# Reshaping an antibody interface on 8-oxo-dGTP diphosphatase

The target is a bacterial 8-oxo-dGTP diphosphatase, an enzyme that breaks down an oxidized nucleotide before it can enter DNA. The site spans several loops and their neighboring strands, and the binder is an antibody Fv.

Target sequence: MNDLANTGKRLLLVAACALVDTDGRVLLAQRPEGKQFAGLWEFPGGKVEPGETPEQCIIRELHEEIGIETDIPCLAPLTFASHSYDDFHLLMPLFVCRRFRGIAQPREGQALKWVRPREMRDYPMPPADAPLIPFLIDLL

Starting Fv: VH: EVKLQESGPSLVKPSQTLSLTCSVTGDIDWDFVLSWIRQFPGNRLEYMGFVTIGGKTNYNPSLKSRISITRDTSKNQYYLDLNSVTTEDTAVYYCANGPKGYWGQGTTVTVSS VL: DIELTQSPATLSVTPGNSVSISCRASQSLLKNGQNNQLFWYQQKSHESPRLLIKYATTLVSGIPSRFSGSGSGTDFTLSINSVETEDLAVYFCQQTLQLPFTFGGGTKLEIK

Computed backbone of the complex, before any changes:
């Protein structure tokens, strides 16, 4: 537990991944109804669990959420999001992955779409994810 | 794991406000959503609404003028207020996180003079 | 609101036989052409609902493999292969495509 005594907020670590296909498109996942930010588009990922590195989290989450297989050396760190919510502060490293196996399938109620980097701004995203778009546009 | 438990009065008079508390224990993340669902005599289930950990709410339109769902994150508690109740609001009330399959045990509320 | 119509309302079965419970939606629950926003629950007497199947076909961890879900669009089925006496319950479907997340009226499974 890493509480900040002055603020009362805990730090939450969520890892996210920009999957990039051979055409240079990035996979976005639309959050299902009944969740925070329902209908908004995000990078696949999830909460880093105890005993896990962010890379291990990405491997697990890509498999669980969309059935994609990859390896730790294929995950390149790009940037991170740092965002305060009422109850916690989110730190979200974003990895880029160009080498993976399988076809993305929505296993957890999300909608999936492969989007050109310059078109990602047309997709409404959560406050933590949206600022990451320029980094991907610059890279890709 | 996450556990949910409802509490509040079992009897409320017509025209009063029904107020219930859901106490949540366990480690929740930023994606946690707390729903209120009620079950009428005869088994019919009605989704009432939800609140996110960030405080966003969405209510069943049939209840929109009467319902309020709020939270106190320091106590890890979530609240249901239903105004101007009638005998038709008699039901078992559950708090739940449906996608994960977590439901409280339910609390029976009778609206009667 | 999306209506869910379950049939039959009551179903009696001898242990060891198989049953199917139908849930029909007033509009397609297939989101973005990719997945069906339908859940199945079991509720035993004096208990809260228990999640069995998510997204029409995915069996929840810890649920016996005799339970399965099928269907797409507007027509969905919960199947129980080789019913056991512990399966006595009311079964509900729920849609999560759009708020309010409505439920079916329930199907009571009775054991002969």
């Amino acid at each position: 537990m890493n509480d900040l005594a002055n603020t009362g907020k805990r730090l939450l670590l969520v890892a996210a991944c920009a999957l990039v296909d051979t055409d240079g498109r990035v996979l976005l996942a639309q959050r299902p109804e009944g969740k925070q930010f329902a209908g908004l588009w995000e990078f696949p990922g999830g909460k880093v669990e105890p005993g896990e590195t962010p890379e291990q989290c990405i491997i697990r989450e890509l498999h669980e959420e969309i059935g994609i297989e990859t390896d730790i050396p294929c995950l390149a760190p790009l940037t991170f999001a740092s965002h305060s919510y009422d109850d916690f502060h989110l730190l979200m490293p974003l990895f880029v992955c160009r080498r993976f196996r399988g076809i993305a399938q929505p296993r957890e109620g999300q909608a999936l779409k492969w989007v050109r980097p310059r078109e990602m701004r047309d997709y409404p995203m959560p406050p933590a994810d949206a600022p990451l778009i320029p980094f991907l546009i610059d890279l890709l | 794991e996450v556990k949910l438990q409802e509490s509040g009065p079992s009897l409320v008079k017509p025209s009063q406000t029904l107020s219930l508390t859901c106490s949540v224990t366990g480690d929740i993340d930023w994606d946690f959503v707390l729903s209120w669902i009620r079950q009428f005599p005869g088994n019919r289930l009605e989704y009432m609404g939800f609140v996110t950990i960030g405080g966003k709410t969405n209510y069943n339109p049939s209840l929109k003028s009467r319902i309020s769902i709020t939270r106190d994150t320091s106590k890890n508690q979530y609240y249901l207020d239903l105004n101007s109740v009638t005998t038709e609001d008699t039901a078992v009330y559950y708090c739940a996180n449906g996608p994960k399959g977590y439901w409280g045990q339910g609390t029976t509320v009778t609206v009667s003079s | 609101d999306i209506e869910l119509t379950q049939s039959p309302a009551t179903l009696s079965v001898t242990p060891g036989n198989s049953v199917s419970i139908s849930c029909r939606a007033s509009q397609s629950l297939l989101k973005n052409g990719q997945n069906n926003q339908l859940f199945w629950y079991q509720q035993k007497s004096h208990e809260s609902p228990r999640l069995l199947i998510k997204y029409a076909t995915t069996l929840v961890s810890g649920i016996p493999s005799r339970f399965s879900g099928s269907g797409s669009g507007t027509d969905f089925t919960l199947s129980i292969n080789s019913v056991e006496t512990e399966d006595l319950a009311v079964y509900f479907c729920q849609q999560t495509l759009q708020l309010p997340f409505t439920f079916g009226g329930g199907t009571k499974l009775e054991i002969k």

Binder residues carry H: or L: for the heavy or light chain, and target residues have no prefix. Numbering runs sequentially along each chain, without an antibody scheme.

At the start, the heavy chain meets the target's hydrophobic Leu12, Phe37 and Phe88 and its basic Arg31, Lys35 and Lys47. The light chain covers Glu33, Gly34 and the stretch from Glu108 to Leu112.

All structures and binding outcomes here are computed, and none is measured. Each candidate is made from the best design so far, called the reference, and compared with it.

## CDR-H1 and CDR-L1

The first candidate carries H:W30N, and its predicted effect is negative. In CDR-H1, H:Trp30 rests against Leu12, Arg31, Phe37 and Phe88, whereas the asparagine version cannot be placed reliably on the target. A small polar amide is probably a poor partner for this largely hydrophobic surface.

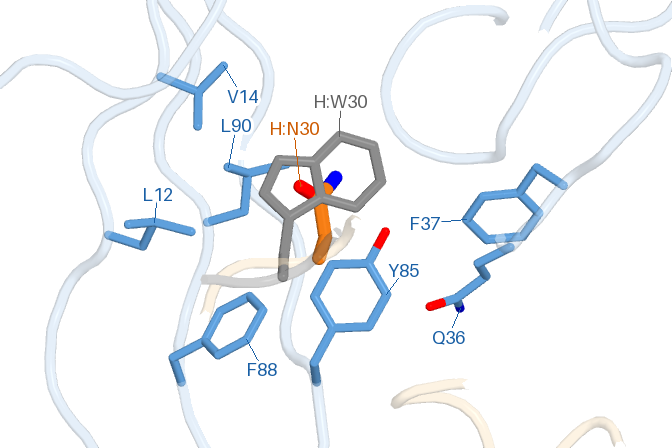
H:W30N near Leu12, Phe37 and Phe88, with the old side chain gray, the new one orange and target residues blue. In every panel, a dashed line is a polar contact in that particular model; the discussion ignores those that don't recur across predictions.

L:K31L, in CDR-L1, has a positive predicted effect. The lysine only grazes Gly109 and the segment from Gln30 to Glu33, while leucine settles against Pro32, Gln110 and Ala111. Proline and alanine offer nonpolar surface, which likely suits leucine better than a flexible, charged side chain. Nearby, L:Asn32 trades its contact with Ala111 for a hydrogen bond to Gln30. This candidate becomes the reference.

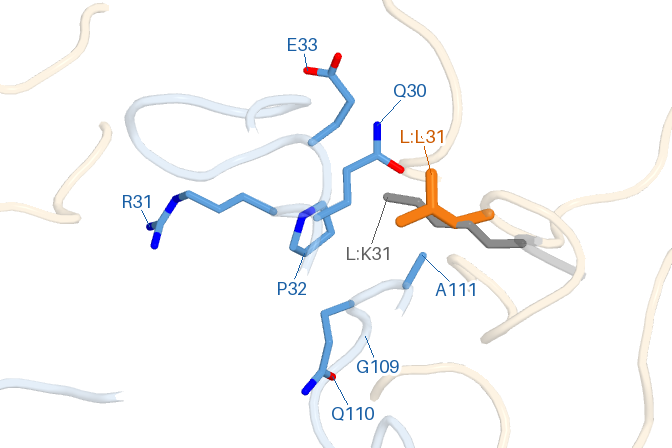
L:K31L beside Pro32, Gln110 and Ala111.

## Across the CDRs of both chains

Combining H:G54A, L:Q34F and L:F101G gives a strongly negative predicted effect. In the reference, the backbone of H:Gly54 in CDR-H2 hydrogen-bonds to Gln36. L:Gln34 in CDR-L1 touches Pro106 and Ala111 and bonds to the backbone of Leu112, while L:Phe101 in CDR-L3 covers Glu33 and Gly34. Phenylalanine cannot make glutamine's hydrogen bonds, and glycine cannot stand in for a ring. However, the candidate has no dependable pose, and no single replacement can be blamed.

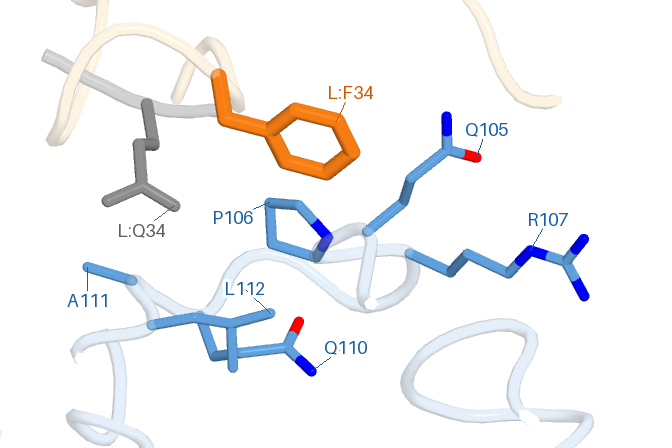
L:Q34F, overlaid on the reference pose, with Pro106, Ala111 and Leu112.

For L:Y55K, L:T58S and L:L97F together, the predicted effect is also strongly negative. L:Tyr55 in CDR-L2 lies against Glu108 and Gly109, whereas L:Thr58 only brushes Arg107 and L:Leu97 hardly reaches Glu33. Losing the tyrosine ring is a plausible cause, even with a lysine arriving near a glutamate. Still, the replacements are not tested separately, and the new complex is too uncertain to interpret.

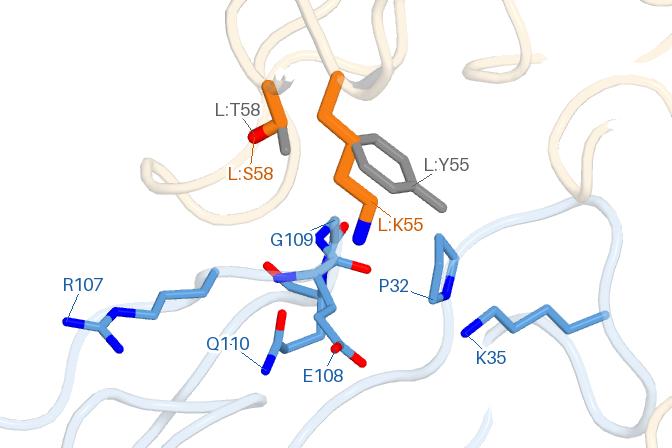
L:Y55K and L:T58S, overlaid on the reference pose, with Arg107, Glu108 and Gly109.

A candidate with H:D31S, L:L31D and L:L97P comes out strongly negative in the prediction. H:Asp31 in CDR-H1 forms salt bridges with Arg31 and Lys35, which serine cannot keep. Meanwhile, a charge replaces the leucine beside Pro32 and Ala111, and proline constrains CDR-L3 near Glu33. Any of these might explain why no clear binding geometry emerges.

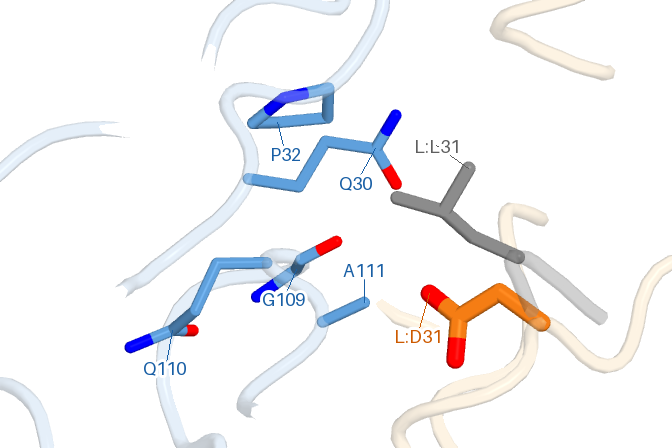
L:L31D, overlaid on the reference pose, with Pro32, Gln110 and Ala111.

## CDR-L1 along the target backbone

On its own, L:Q37M has a large negative predicted effect. L:Gln37 hydrogen-bonds to the backbone of Gly109, and with methionine the Fv's placement becomes uncertain. Methionine is similar in size but lacks the amide, which suggests that filling the space is not enough here.

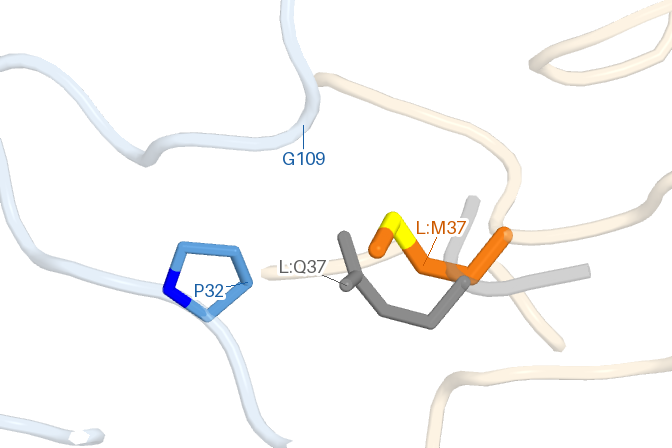
L:Q37M near Pro32 and Gly109.

The predicted effect of L:N35P is strongly negative too. L:Asn35 sits against Pro106 and Gly109 and hydrogen-bonds to the backbones of Pro106 and Gln110. Proline has neither a side-chain amide nor a backbone NH, and it may also bend the loop. Without a trustworthy pose, these explanations cannot be separated.

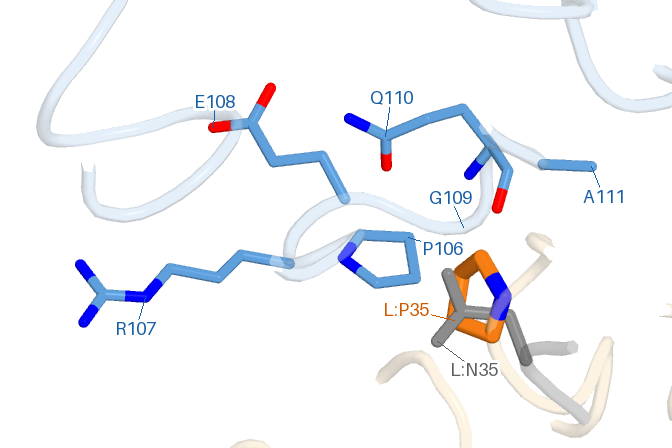
L:N35P, overlaid on the reference pose, with Pro106, Gly109 and Gln110.

## Around the target's Arg31 to Phe37 segment

With H:D31W, the predicted effect is strongly negative. Besides pairing with Arg31 and Lys35, H:Asp31 hydrogen-bonds to the backbone of Gln36. Tryptophan removes the charge and adds considerable bulk, and either could account for the lack of a convincing complex.

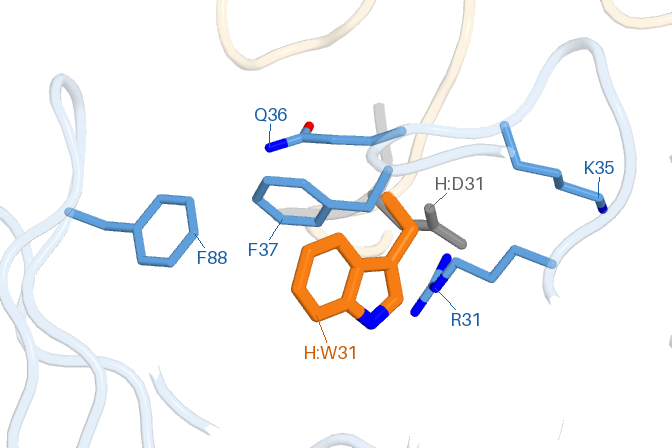
H:D31W beside Arg31, Lys35 and Gln36.

H:W30N comes up again, now on the reference containing L:Leu31, and its predicted effect is strongly negative. Here the tryptophan contacts Leu12, Arg31, Gln36, Phe37 and Phe88. Asparagine again leaves the pose unresolved, consistent with a need for nonpolar surface at this position.

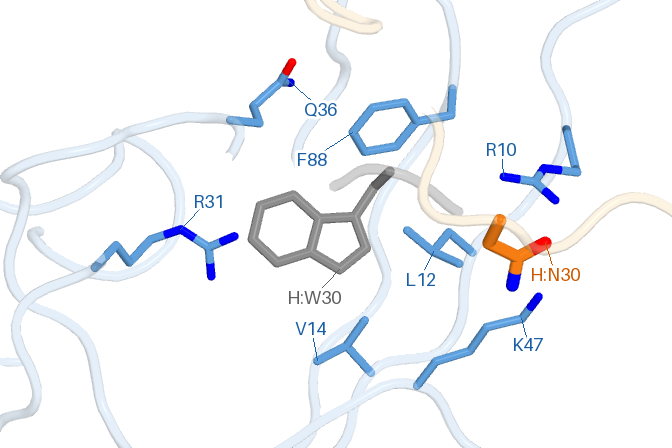
H:W30N, overlaid on the reference pose, with Leu12, Arg31, Gln36 and Phe88.

H:D31A also produces a large negative predicted effect. Alanine cannot form the salt bridges to Arg31 and Lys35, and the Fv finds no reliable placement. Since a small side chain fares poorly just as a large one does, losing the carboxylate is a likelier explanation than crowding alone.

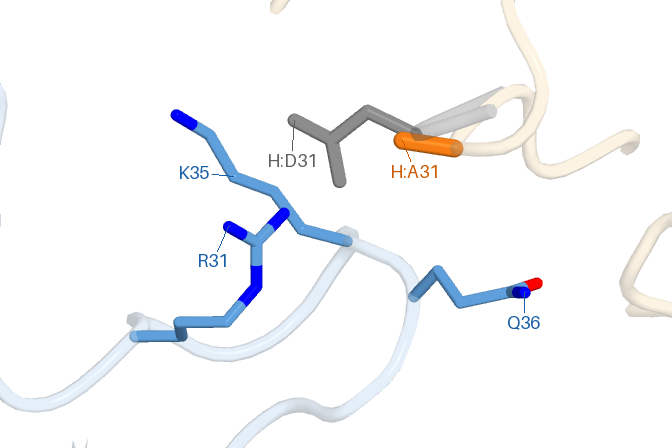
H:D31A, overlaid on the reference pose, with Arg31, Lys35 and Gln36.

When H:W30R, L:L31H and L:N32H arrive together, the predicted effect is strongly negative. Arginine brings a charge to the tryptophan's hydrophobic patch. One histidine puts a more polar group beside Pro32 and Ala111, and the other replaces the asparagine bonded to Gln30. The resulting structure is uncertain, as is each replacement's share of the loss.

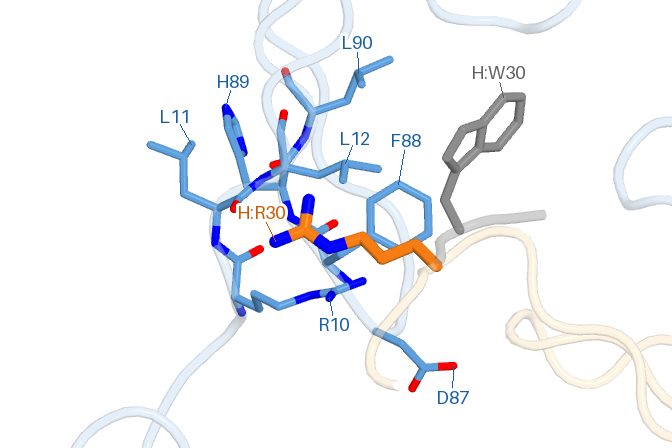
H:W30R, overlaid on the reference pose, with Leu12, Phe88 and Leu90.

L:L99P, in CDR-L3, is essentially neutral in the prediction. Leucine and proline both lean on Glu33, so this contact appears to accept either shape. The replacement is not carried forward, and the reference still differs from the start only by L:K31L.

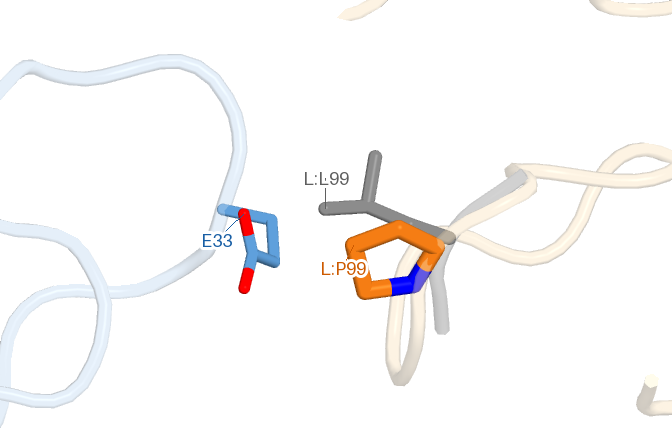
L:L99P next to Glu33.

## The Phe37 and Pro32 surfaces

For H:G54L, the predicted effect is positive. Glycine offers a backbone hydrogen bond to Gln36, whereas leucine extends from CDR-H2 to contact Gln36, Phe37, Tyr85 and Phe88. Elsewhere, H:Phe50 gains a contact with Gly34, H:Trp30 loses its contact with Arg31, and H:Asp31 gives up its packing against Lys35 and its bond to Gln36. Covering the aromatic cluster plausibly outweighs those losses, and this candidate becomes the reference.

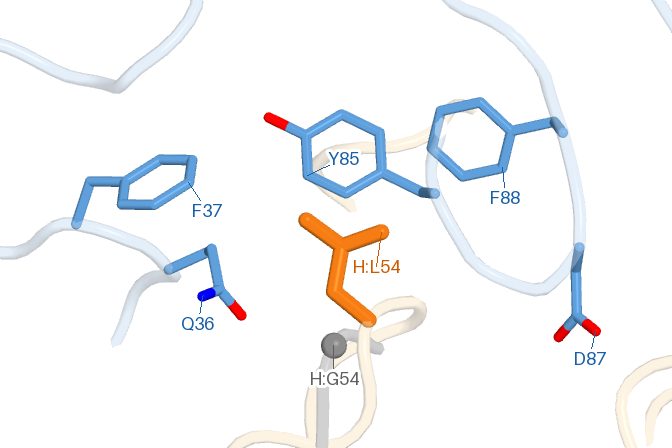
H:G54L among Gln36, Phe37, Tyr85 and Phe88.

Together, H:W30I, H:I53L and L:L31F have a positive predicted effect. H:Ile30 keeps the tryptophan's contact with Leu12 and meets Tyr85 in place of Phe37 and Phe88. H:Leu53 presses against Phe88, which the isoleucine there only skims in the reference. L:Phe31 retains Pro32, Gln110 and Ala111 and also reaches Gln30 and Arg31.

Other contacts adjust as well: Phe88 loses H:Leu54 but gains the framework residue H:Thr73, and the backbone of H:Ile28 bonds to Lys47. This comparison cannot divide the credit, though it shows that tryptophan is dispensable in this combination. All three replacements enter the reference.

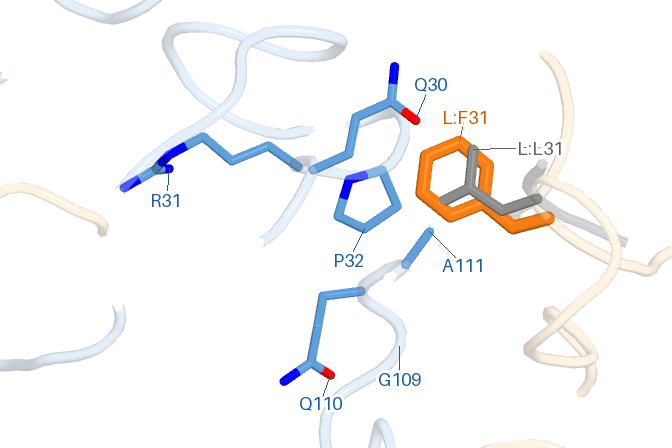
L:L31F with Gln30, Arg31, Pro32, Gln110 and Ala111.

H:L54D yields a negative predicted effect. Leucine lies against Gln36, Phe37 and Tyr85, but aspartate makes only glancing contact with Gln36 and Phe37. Among other shifts, the hydrogen bonds from H:Thr52 to Gln36 and from H:Thr73 to Asp87 disappear. A short, charged side chain probably gains too little from this aromatic surface to repay shedding its water, and leucine stays.

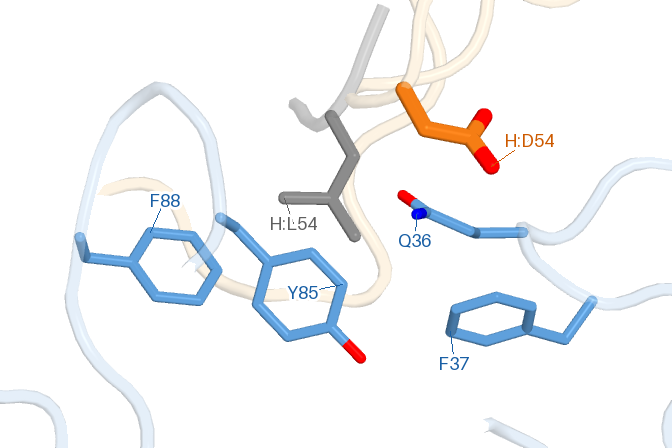
H:L54D near Gln36, Phe37, Tyr85 and Phe88.

The predicted effect of L:F31L is negative. Leucine still touches Pro32, Gln110 and Ala111 but falls short of Gln30 and Arg31. The contacts of L:Asn32 with Ala111 and of H:Leu54 with Phe37 are also lost. Because this candidate reverses just one of the three joint replacements, it indicates that phenylalanine contributes in its own right, probably through its broader reach. The reference keeps L:Phe31.

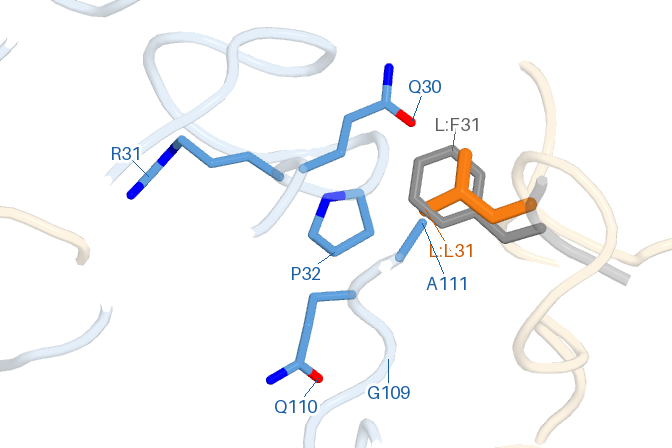
L:F31L with Gln30, Arg31, Pro32, Gln110 and Ala111.

## The interface as a whole

The best design overall carries H:W30I, H:I53L, H:G54L and L:K31F. Relative to the start, their combined predicted effect is strongly positive, and the interface is modelled with confidence.

Final Fv: VH: EVKLQESGPSLVKPSQTLSLTCSVTGDIDIDFVLSWIRQFPGNRLEYMGFVTLLGKTNYNPSLKSRISITRDTSKNQYYLDLNSVTTEDTAVYYCANGPKGYWGQGTTVTVSS VL: DIELTQSPATLSVTPGNSVSISCRASQSLLFNGQNNQLFWYQQKSHESPRLLIKYATTLVSGIPSRFSGSGSGTDFTLSINSVETEDLAVYFCQQTLQLPFTFGGGTKLEIK

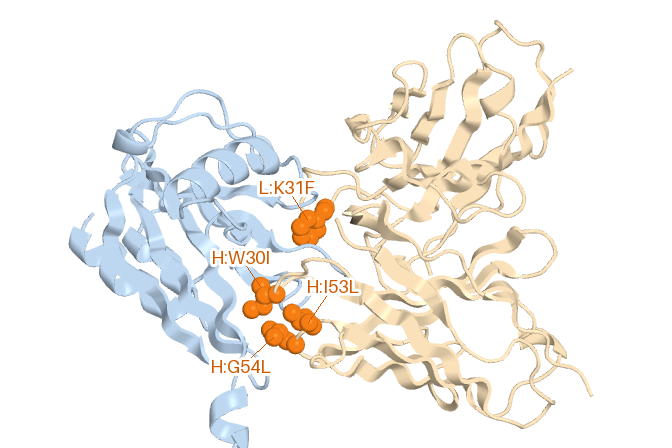
The whole final complex, with the target pale blue, the binder pale orange and side chains that differ from the start as orange spheres.

The predictions favor hydrophobic side chains on two target surfaces. Around Pro32 and Ala111, position L:31 does better with leucine than lysine, and better still with phenylalanine. On the patch formed by Leu12, Phe37, Tyr85 and Phe88, position H:54 prefers leucine to glycine or aspartate. H:Ile30 and H:Leu53 complete that cover, although neither replacement is tested alone.

The predictions also favor keeping specific polar partners: the acidic H:Asp31 facing Arg31, and the amides of L:Asn35 and L:Gln37 along the backbone from Pro106 to Gly109. L:Asn32, L:Gln34, L:Tyr55 and L:Phe101 look worth retaining too, on the weaker evidence of combined replacements. The changes to avoid are polar or charged side chains at H:30, H:54 and L:31, loss of the negative charge at H:31, and removal of the CDR-L1 amides that hydrogen-bond to the target's backbone.